Changes to a minibinder against a carboxypeptidase regulatory-like domain-containing protein

The target is a carboxypeptidase regulatory-like domain-containing protein from an unclassified Polynucleobacter, possibly one domain of it.

Target sequence: MKYMSKLALAGFATIWFCFAQAQIPDTHYSHGISYITGGVGEEESQSMIAEAKQWPLFLELSQLENGRGMWIFGANITILNSQNKIVFDAQADGPYMLINLPQGEFLIEARYQNGRFLQHKLSRS

Starting binder sequence: MVEFEPGERVEEEDGIILLIAVIPPLNDGDEPALFIYRYDPETDTTKLTIYILTQEEFDELYQ

Predicted starting complex, target first:
Amino acid sequence: MKYMSKLALAGFATIWFCFAQAQIPDTHYSHGISYITGGVGEEESQSMIAEAKQWPLFLELSQLENGRGMWIFGANITILNSQNKIVFDAQADGPYMLINLPQGEFLIEARYQNGRFLQHKLSRS
Amino acid sequence: MVEFEPGERVEEEDGIILLIAVIPPLNDGDEPALFIYRYDPETDTTKLTIYILTQEEFDELYQ
């Protein structure tokens, strides 16, 4: 009984650790810039928030409904460089995106449901 | 330092830099937005939260 209990506990801990690592969505690339998108569900959301500390840009997408923030999904994110060329173009798979944006000055655009809602300057030094 | 536009402000707390910007629609038919930039210089990381606003909400905030 002791040997079986010890083996089962060690095996269970190993499986648990592997599942925690698999909660982060796959990495994708847009114009050579790596990104992750998702954040749907409590576990994936928490994993992405923790992962965000290692990414230069963490993007959260919401709208206000009666004074409350409501997550939006499926927004299209476009980032342009200072020469007005697109360097990133991707659709969010949830409210979150983690983007490995290099240093520089950029313009971020977001579009949702055939509406275009914003351009704003984004600087990373 | 850059001069602030209407609806922009910068706050600093415990080394964290917070920029809040109320952004008017770019073109007719676009929606206004609220941008909240949170920059942590210790980790060189930025969190950007974008809230889509109604026209009424924008009018109240942009003044």

All structures and outcomes here are computed predictions, not laboratory measurements.

Round 1 tries V2I in the binder's first strand, where V2 has no steady contact with the target. Predicted binding holds steady, and the starting design is kept. I2 makes no lasting contact either, which probably explains why the extra methyl group matters little. Elsewhere, binder I52 loses touch with target I72.

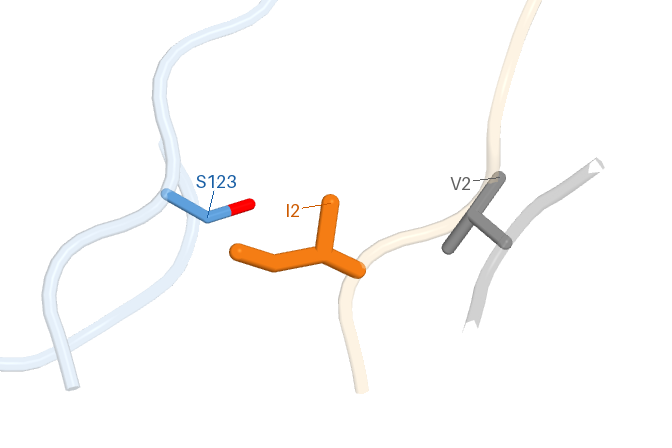
V2I near target S123, with the old binder laid onto the new pose, the old side chain in gray, the new one in orange and the target in blue. These views use one predicted model apiece and draw its polar contacts as dashes; the description keeps to bonds found in a majority of the models.

Round 2 combines R9Y, E31K, A33D and T46I. Binder R9 has no steady contact, E31 grazes target R116 and F117, and A33 rests on target L118. Binder T46, in the fifth strand, makes backbone hydrogen bonds to target P56 and F58 and lies against L57. The variant's predicted affinity falls sharply, and it is dropped. No reliable pose emerges. An aspartate against a leucine and a lysine near an arginine are both plausible liabilities, but neither is tested alone.

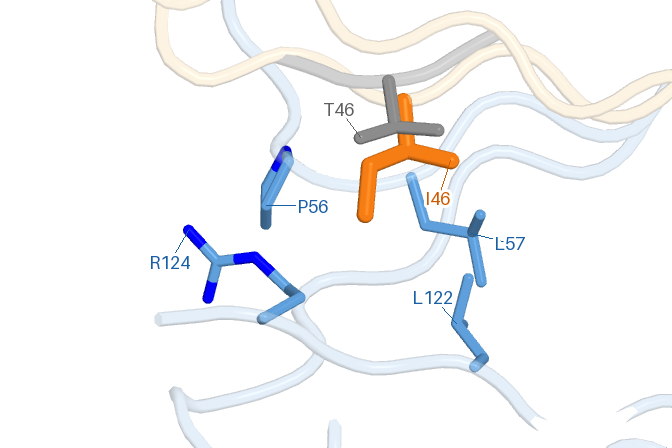
T46I with target P56, L57, L122 and R124.

Round 3 makes D44S and T45S at the start of the fifth strand. Binder D44 forms a salt bridge with target R124, while T45 only brushes target A52, K53, W55 and P56. With both installed, the binder is predicted to be inferior, and it is set aside. The serines make only glancing contacts, and the loss of the charge pair is the likeliest cost.

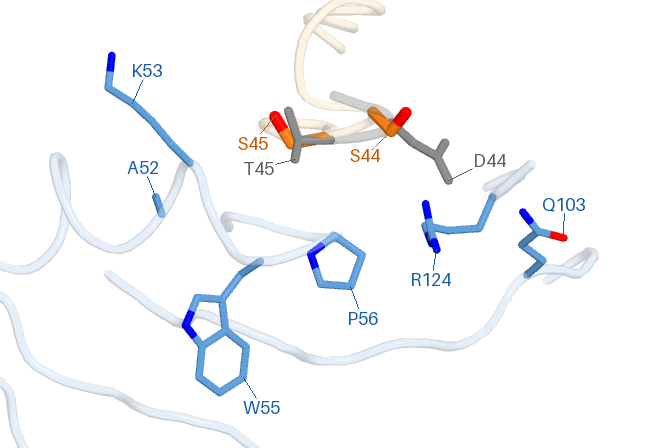
D44S and T45S with target A52, K53, W55, P56, Q103 and R124.

Round 4 pairs A21L, at a loop residue that scarcely reaches target H120, with D44A, at the partner of target R124. Modelled binding drops, so the starting design stays. Binder L21 now lies against H120, but A44 cannot form the salt bridge, and binder I52 again loses target I72. Together with round 3, this suggests that the acid at position 44 is useful in this pose.

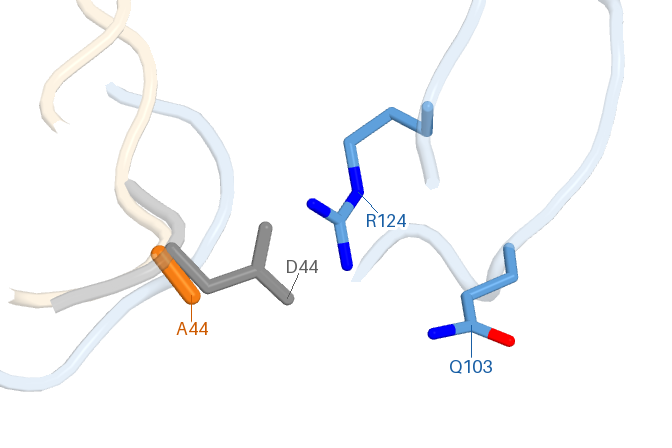
D44A with target Q103 and R124.

Round 5 tests L26Q, at a binder loop residue that leans on target R116 and Q119. Predicted affinity is maintained, and the change is not adopted. Q26 settles against target F117 instead, and binder I52 loses its contact with target I72. The loop apparently accepts a polar side chain of similar size here.

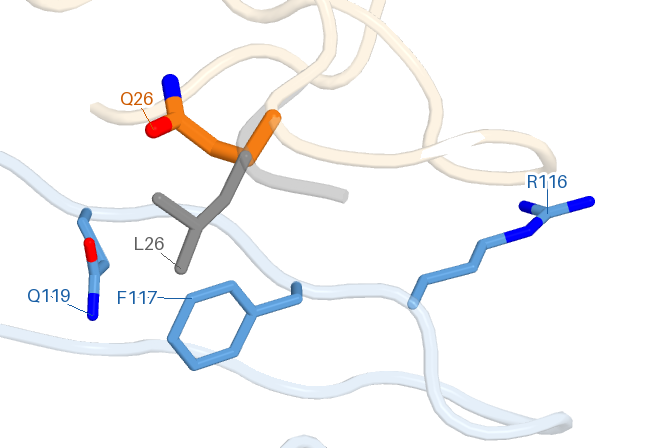
L26Q with target R116, F117 and Q119.

Round 6 makes two loop changes, F4I and I23V. Binder F4 has no steady contact, and I23 sits on target L118 and H120. The result is predicted to be a superior binder and becomes the best design so far. V23 retains only H120, and I4 makes no steady contact, so these contacts do not explain the gain.

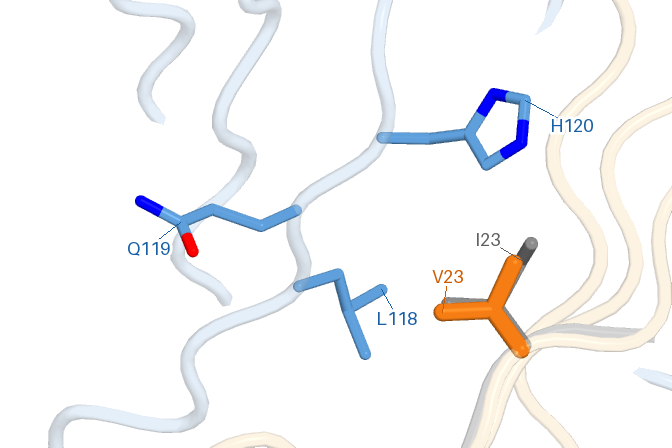
I23V with target L118, Q119 and H120.

Round 7 tries E8K, reversing the charge of a binder loop residue that now hydrogen bonds to target H120. Predicted binding weakens, and E8 stays. K8 hardly reaches the histidine, and binder A21 loses its contact with it too. A carboxylate can accept a hydrogen bond from the histidine ring whereas a charged lysine cannot, which probably accounts for the decline.

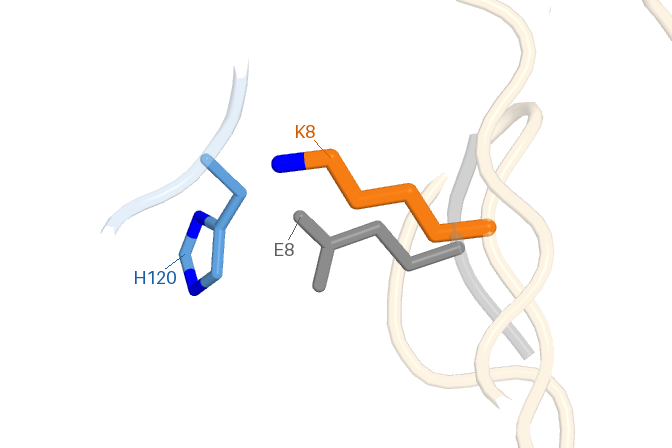
E8K with target H120.

Round 8 combines A21T, T46I and I50Q. Binder A21 touches target H120, and T46 pairs with the backbone of target P56 and F58. Binder I50 pairs with the backbone of target E60 and S62 while its side chain meets L61. Computed affinity decreases greatly, and the variant is discarded. It has no dependable pose. A polar glutamine may suit the hydrophobic site at L61 poorly, though T46I, shared with round 2, is also a suspect.

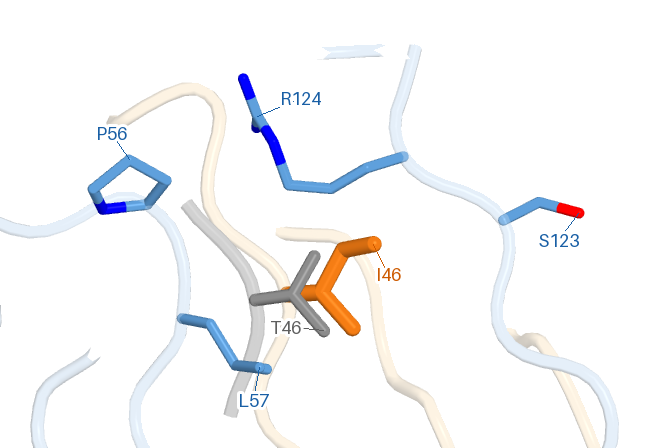
T46I near target P56, L57, S123 and R124, with the variant laid onto the earlier design's pose.

Round 9 makes V23Y, E31M, T46L and K47Q. Binder V23 contacts target H120, E31 now forms a salt bridge with target R116, and T46 pairs with the target strand. Binder K47 lies along target F58 and forms a salt bridge with E60. With these installed, the binder is expected to be inferior and is not kept. Y23 still meets H120, and L46 keeps its backbone bonds while reaching target L122. However, M31 holds R116 only through the backbone, and Q47 retains only F58. Losing both salt bridges is a likely cost, along with the contacts of binder E8 and A21 to H120 and of L26 to target F117.

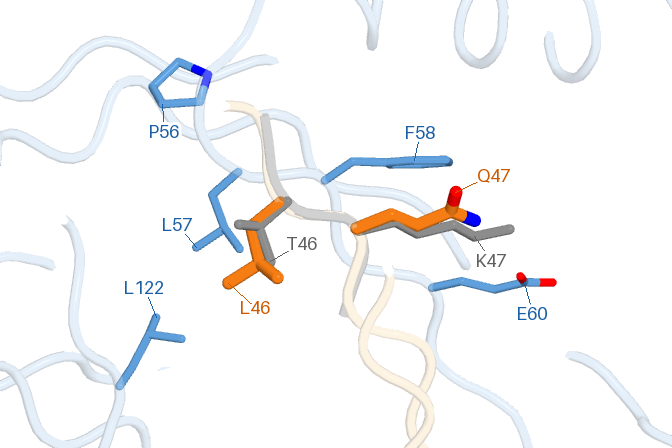
T46L and K47Q with target P56, L57, F58, E60 and L122.

Round 10 tries L26E, E31A, F35H and L53N. Binder L26 touches target F117 and Q119, E31 pairs with R116, F35 in the fourth strand rests on H120, and L53 covers target L64. Binding drops steeply in the model, and none of the changes is carried forward. The complex cannot be placed with confidence. The variant trades hydrophobic side chains for polar ones and removes a salt bridge, so the damage may be cumulative.

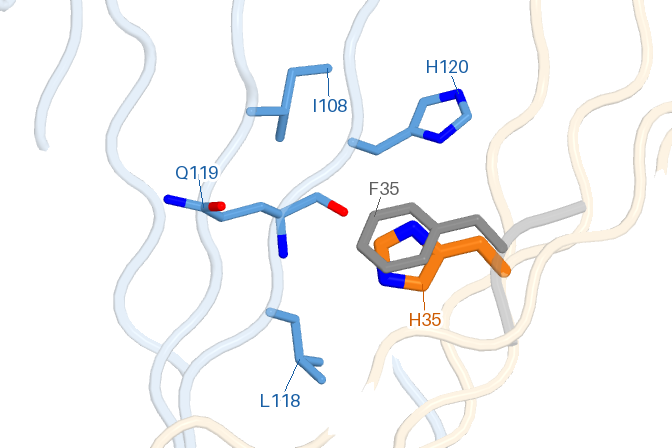
F35H with target I108, L118, Q119 and H120.

Round 11 combines E8D, T46V, L48A and T49S. Binder E8 bonds to target H120, and T46 pairs with target P56 and F58. Binder L48 pairs with target F58 and E60 and sets its side chain against L59 and I108, while T49 lies against E60 and hydrogen bonds to it. Predicted affinity is much lower, and the variant is rejected. The backbone bonds and the bond from position 49 survive, but A48 loses the side-chain packing and the shorter D8 no longer holds H120. Binder loop contacts also rearrange around target F117, L118 and H120. Strand pairing alone appears insufficient, and the space left by L48 is a plausible cause.

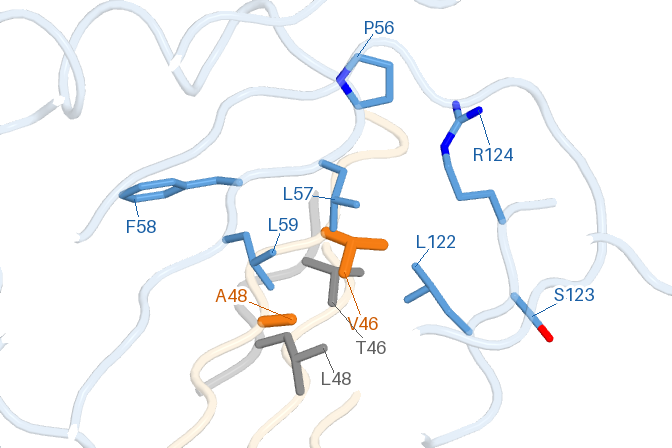
T46V and L48A with target P56, L57, F58, L59, L122, S123 and R124.

Round 12 makes P6G, A21P and Y51L. Binder P6 has no steady contact, A21 touches target H120, and Y51 lies over target S62, L64 and G69. The resulting binder is predicted to be superior and becomes the best design so far. L51 contacts S62, Q63 and L64, while G6 and P21 have no steady partners. The pose shifts: binder M1 gains a backbone hydrogen bond to target S125, and V2 meets target P56 and L101. Binder E8 and V23 let go of H120, and L26 of target F117. The newly engaged first strand may outweigh these losses, although no single change can be credited.

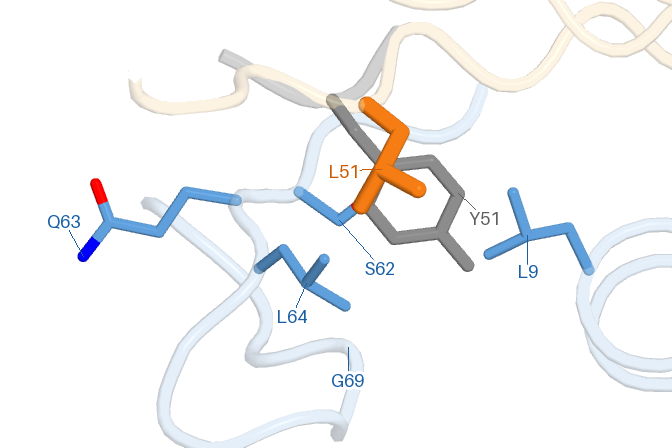
Y51L near target L9, S62, Q63, L64 and G69, with the old binder laid onto the new pose.

Round 13 tries V2I again, together with I16T, L19R and I52L. Binder V2 now touches target P56, L101 and R124, while I16 and L19 in the third strand have no steady contacts. Binder I52 pairs with the backbone of target S62 and L64 and meets Q63 and Y112. Predicted binding rises, and all four changes are carried forward. I2 adds target L57, L52 adds target I72 and R116, and binder P32 and L53 gain backbone hydrogen bonds to R116. T16 and R19 stay out of contact. Fuller hydrophobic packing at positions 2 and 52 is the likely benefit. V2I, neutral in round 1, may help now that its strand lies against the target.

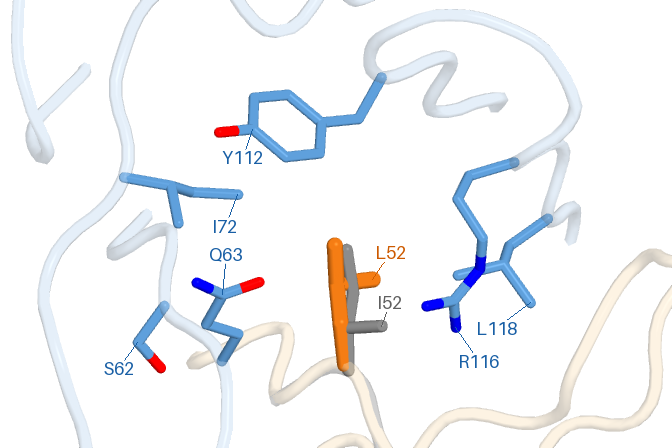
I52L with target S62, Q63, I72, Y112, R116 and L118.

Round 14 pairs M1Q with L53Y. Binder M1 bonds through its backbone to target S125, and L53 covers target L64 and makes a backbone hydrogen bond to R116. The variant's computed affinity decreases sharply, and it is dropped. Q1 keeps and adds to the bonding with S125, whereas Y53 stays on L64 but loses R116. Binder V22 gives up target L118 as F35 and I50 gain it, and binder P25 leaves target F117 and Q119. The bulky tyrosine may unsettle this end of the interface, but its effect is not isolated.

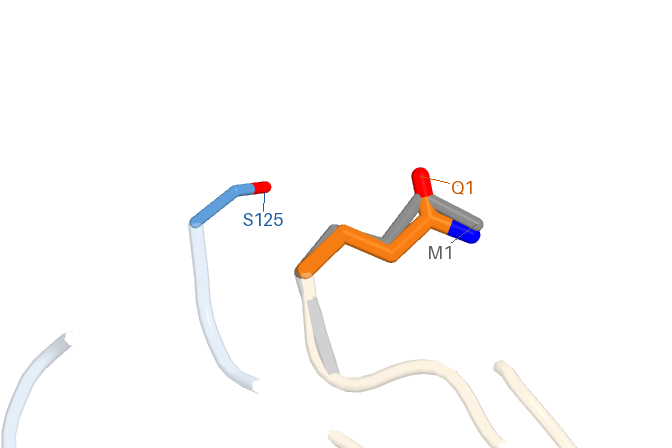
M1Q with target S125.

Round 15 tests M1S alone, at the same backbone partner of target S125. With serine installed, the binder is predicted to be superior and becomes the best design so far. S1 keeps the backbone bond. Binder P21 and V23 return to target H120 and L26 meets Q119, while V22 and P25 lose the same contacts as in round 14. The bond evidently needs no methionine, and the gain may come indirectly from the reseated loop.

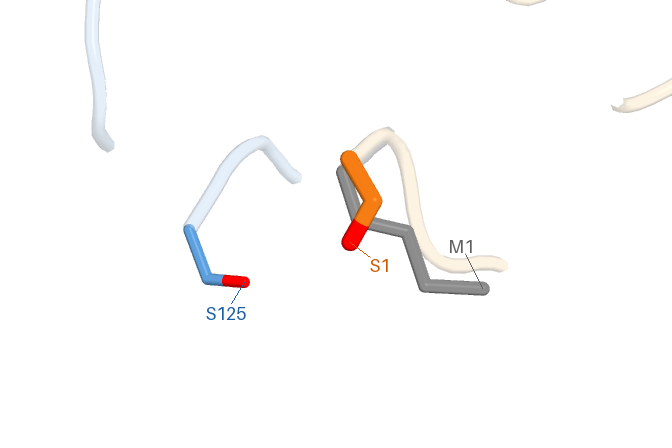
M1S with target S125.

Round 16 combines K47L, I50M, L51P and L53I. Binder K47 lies on target F58 and pairs with E60, and I50 meets target L59 and L61. Binder L51 covers target S62, Q63 and L64, and L53 contacts L64 and R116. Modelled binding falls a long way, and the variant is discarded. L47 loses the salt bridge, and P51 only skims the target. M50 keeps its backbone bonds, but the pose shifts, drawing M50 and I53 toward target L118 and taking binder P21 and V23 off H120. Proline probably distorts the pairing strand, compounding the lost charge pair.

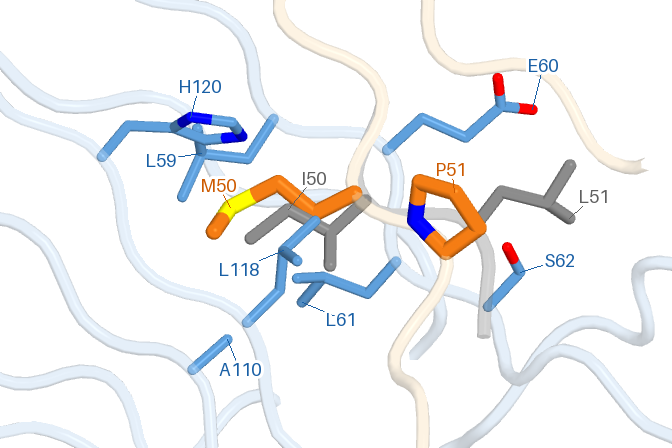
I50M and L51P with target L59, E60, L61, S62, A110, L118 and H120.

The best design overall is that of round 15, which has a confidently modelled interface and is predicted to bind far better than the start. It carries M1S, V2I, F4I, P6G, I16T, L19R, A21P, I23V, Y51L and I52L.

Final binder sequence: SIEIEGGERVEEEDGTILRIPVVPPLNDGDEPALFIYRYDPETDTTKLTILLLTQEEFDELYQ

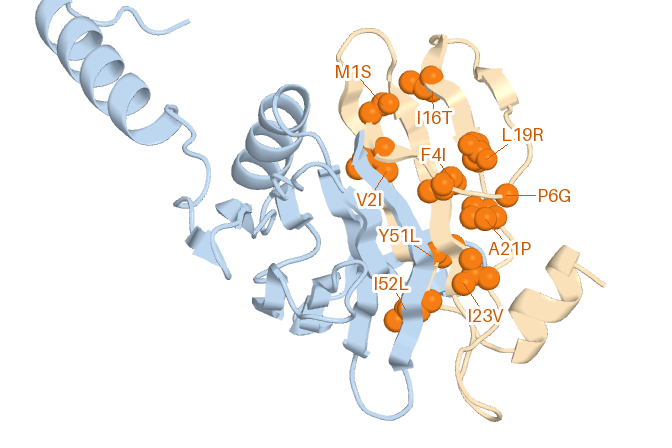
The whole final complex, with the target in pale blue, the binder in pale orange and the side chains that differ from the start as orange spheres.

The predictions favor a binder that pairs with two target strands. Binder positions 46, 48, 50 and 52 bond to the target backbone from P56 to L64, and positions 1 and 3 bond to target S125 and S123. Along the longer pairing, the favored side chains are leucine or isoleucine at 48, 50 and 52, facing target L59, L61, I72 and Y112, and leucine at 51 and 53 over target L64. Binder K47 and T49 supply a positive charge and a hydroxyl for target E60. The shorter pairing is best served by serine at 1 and isoleucine at 2 and 4, against target L57, H120 and L122. Binder P21, V23, A33, F35 and Y37 cover the surface around target L118 and H120, and E31 lies against R116.

The predictions disfavor proline within the longer pairing strand, small or polar replacements for its hydrophobic residues, and loss of K47. Every variant that replaces binder T46, E31 or L53 also fares worse, although all of this evidence comes from combined changes. The acids at binder positions 8 and 44 appear useful in the earlier pose, but neither is a main contact in the final one, so their value probably depends on how the binder sits.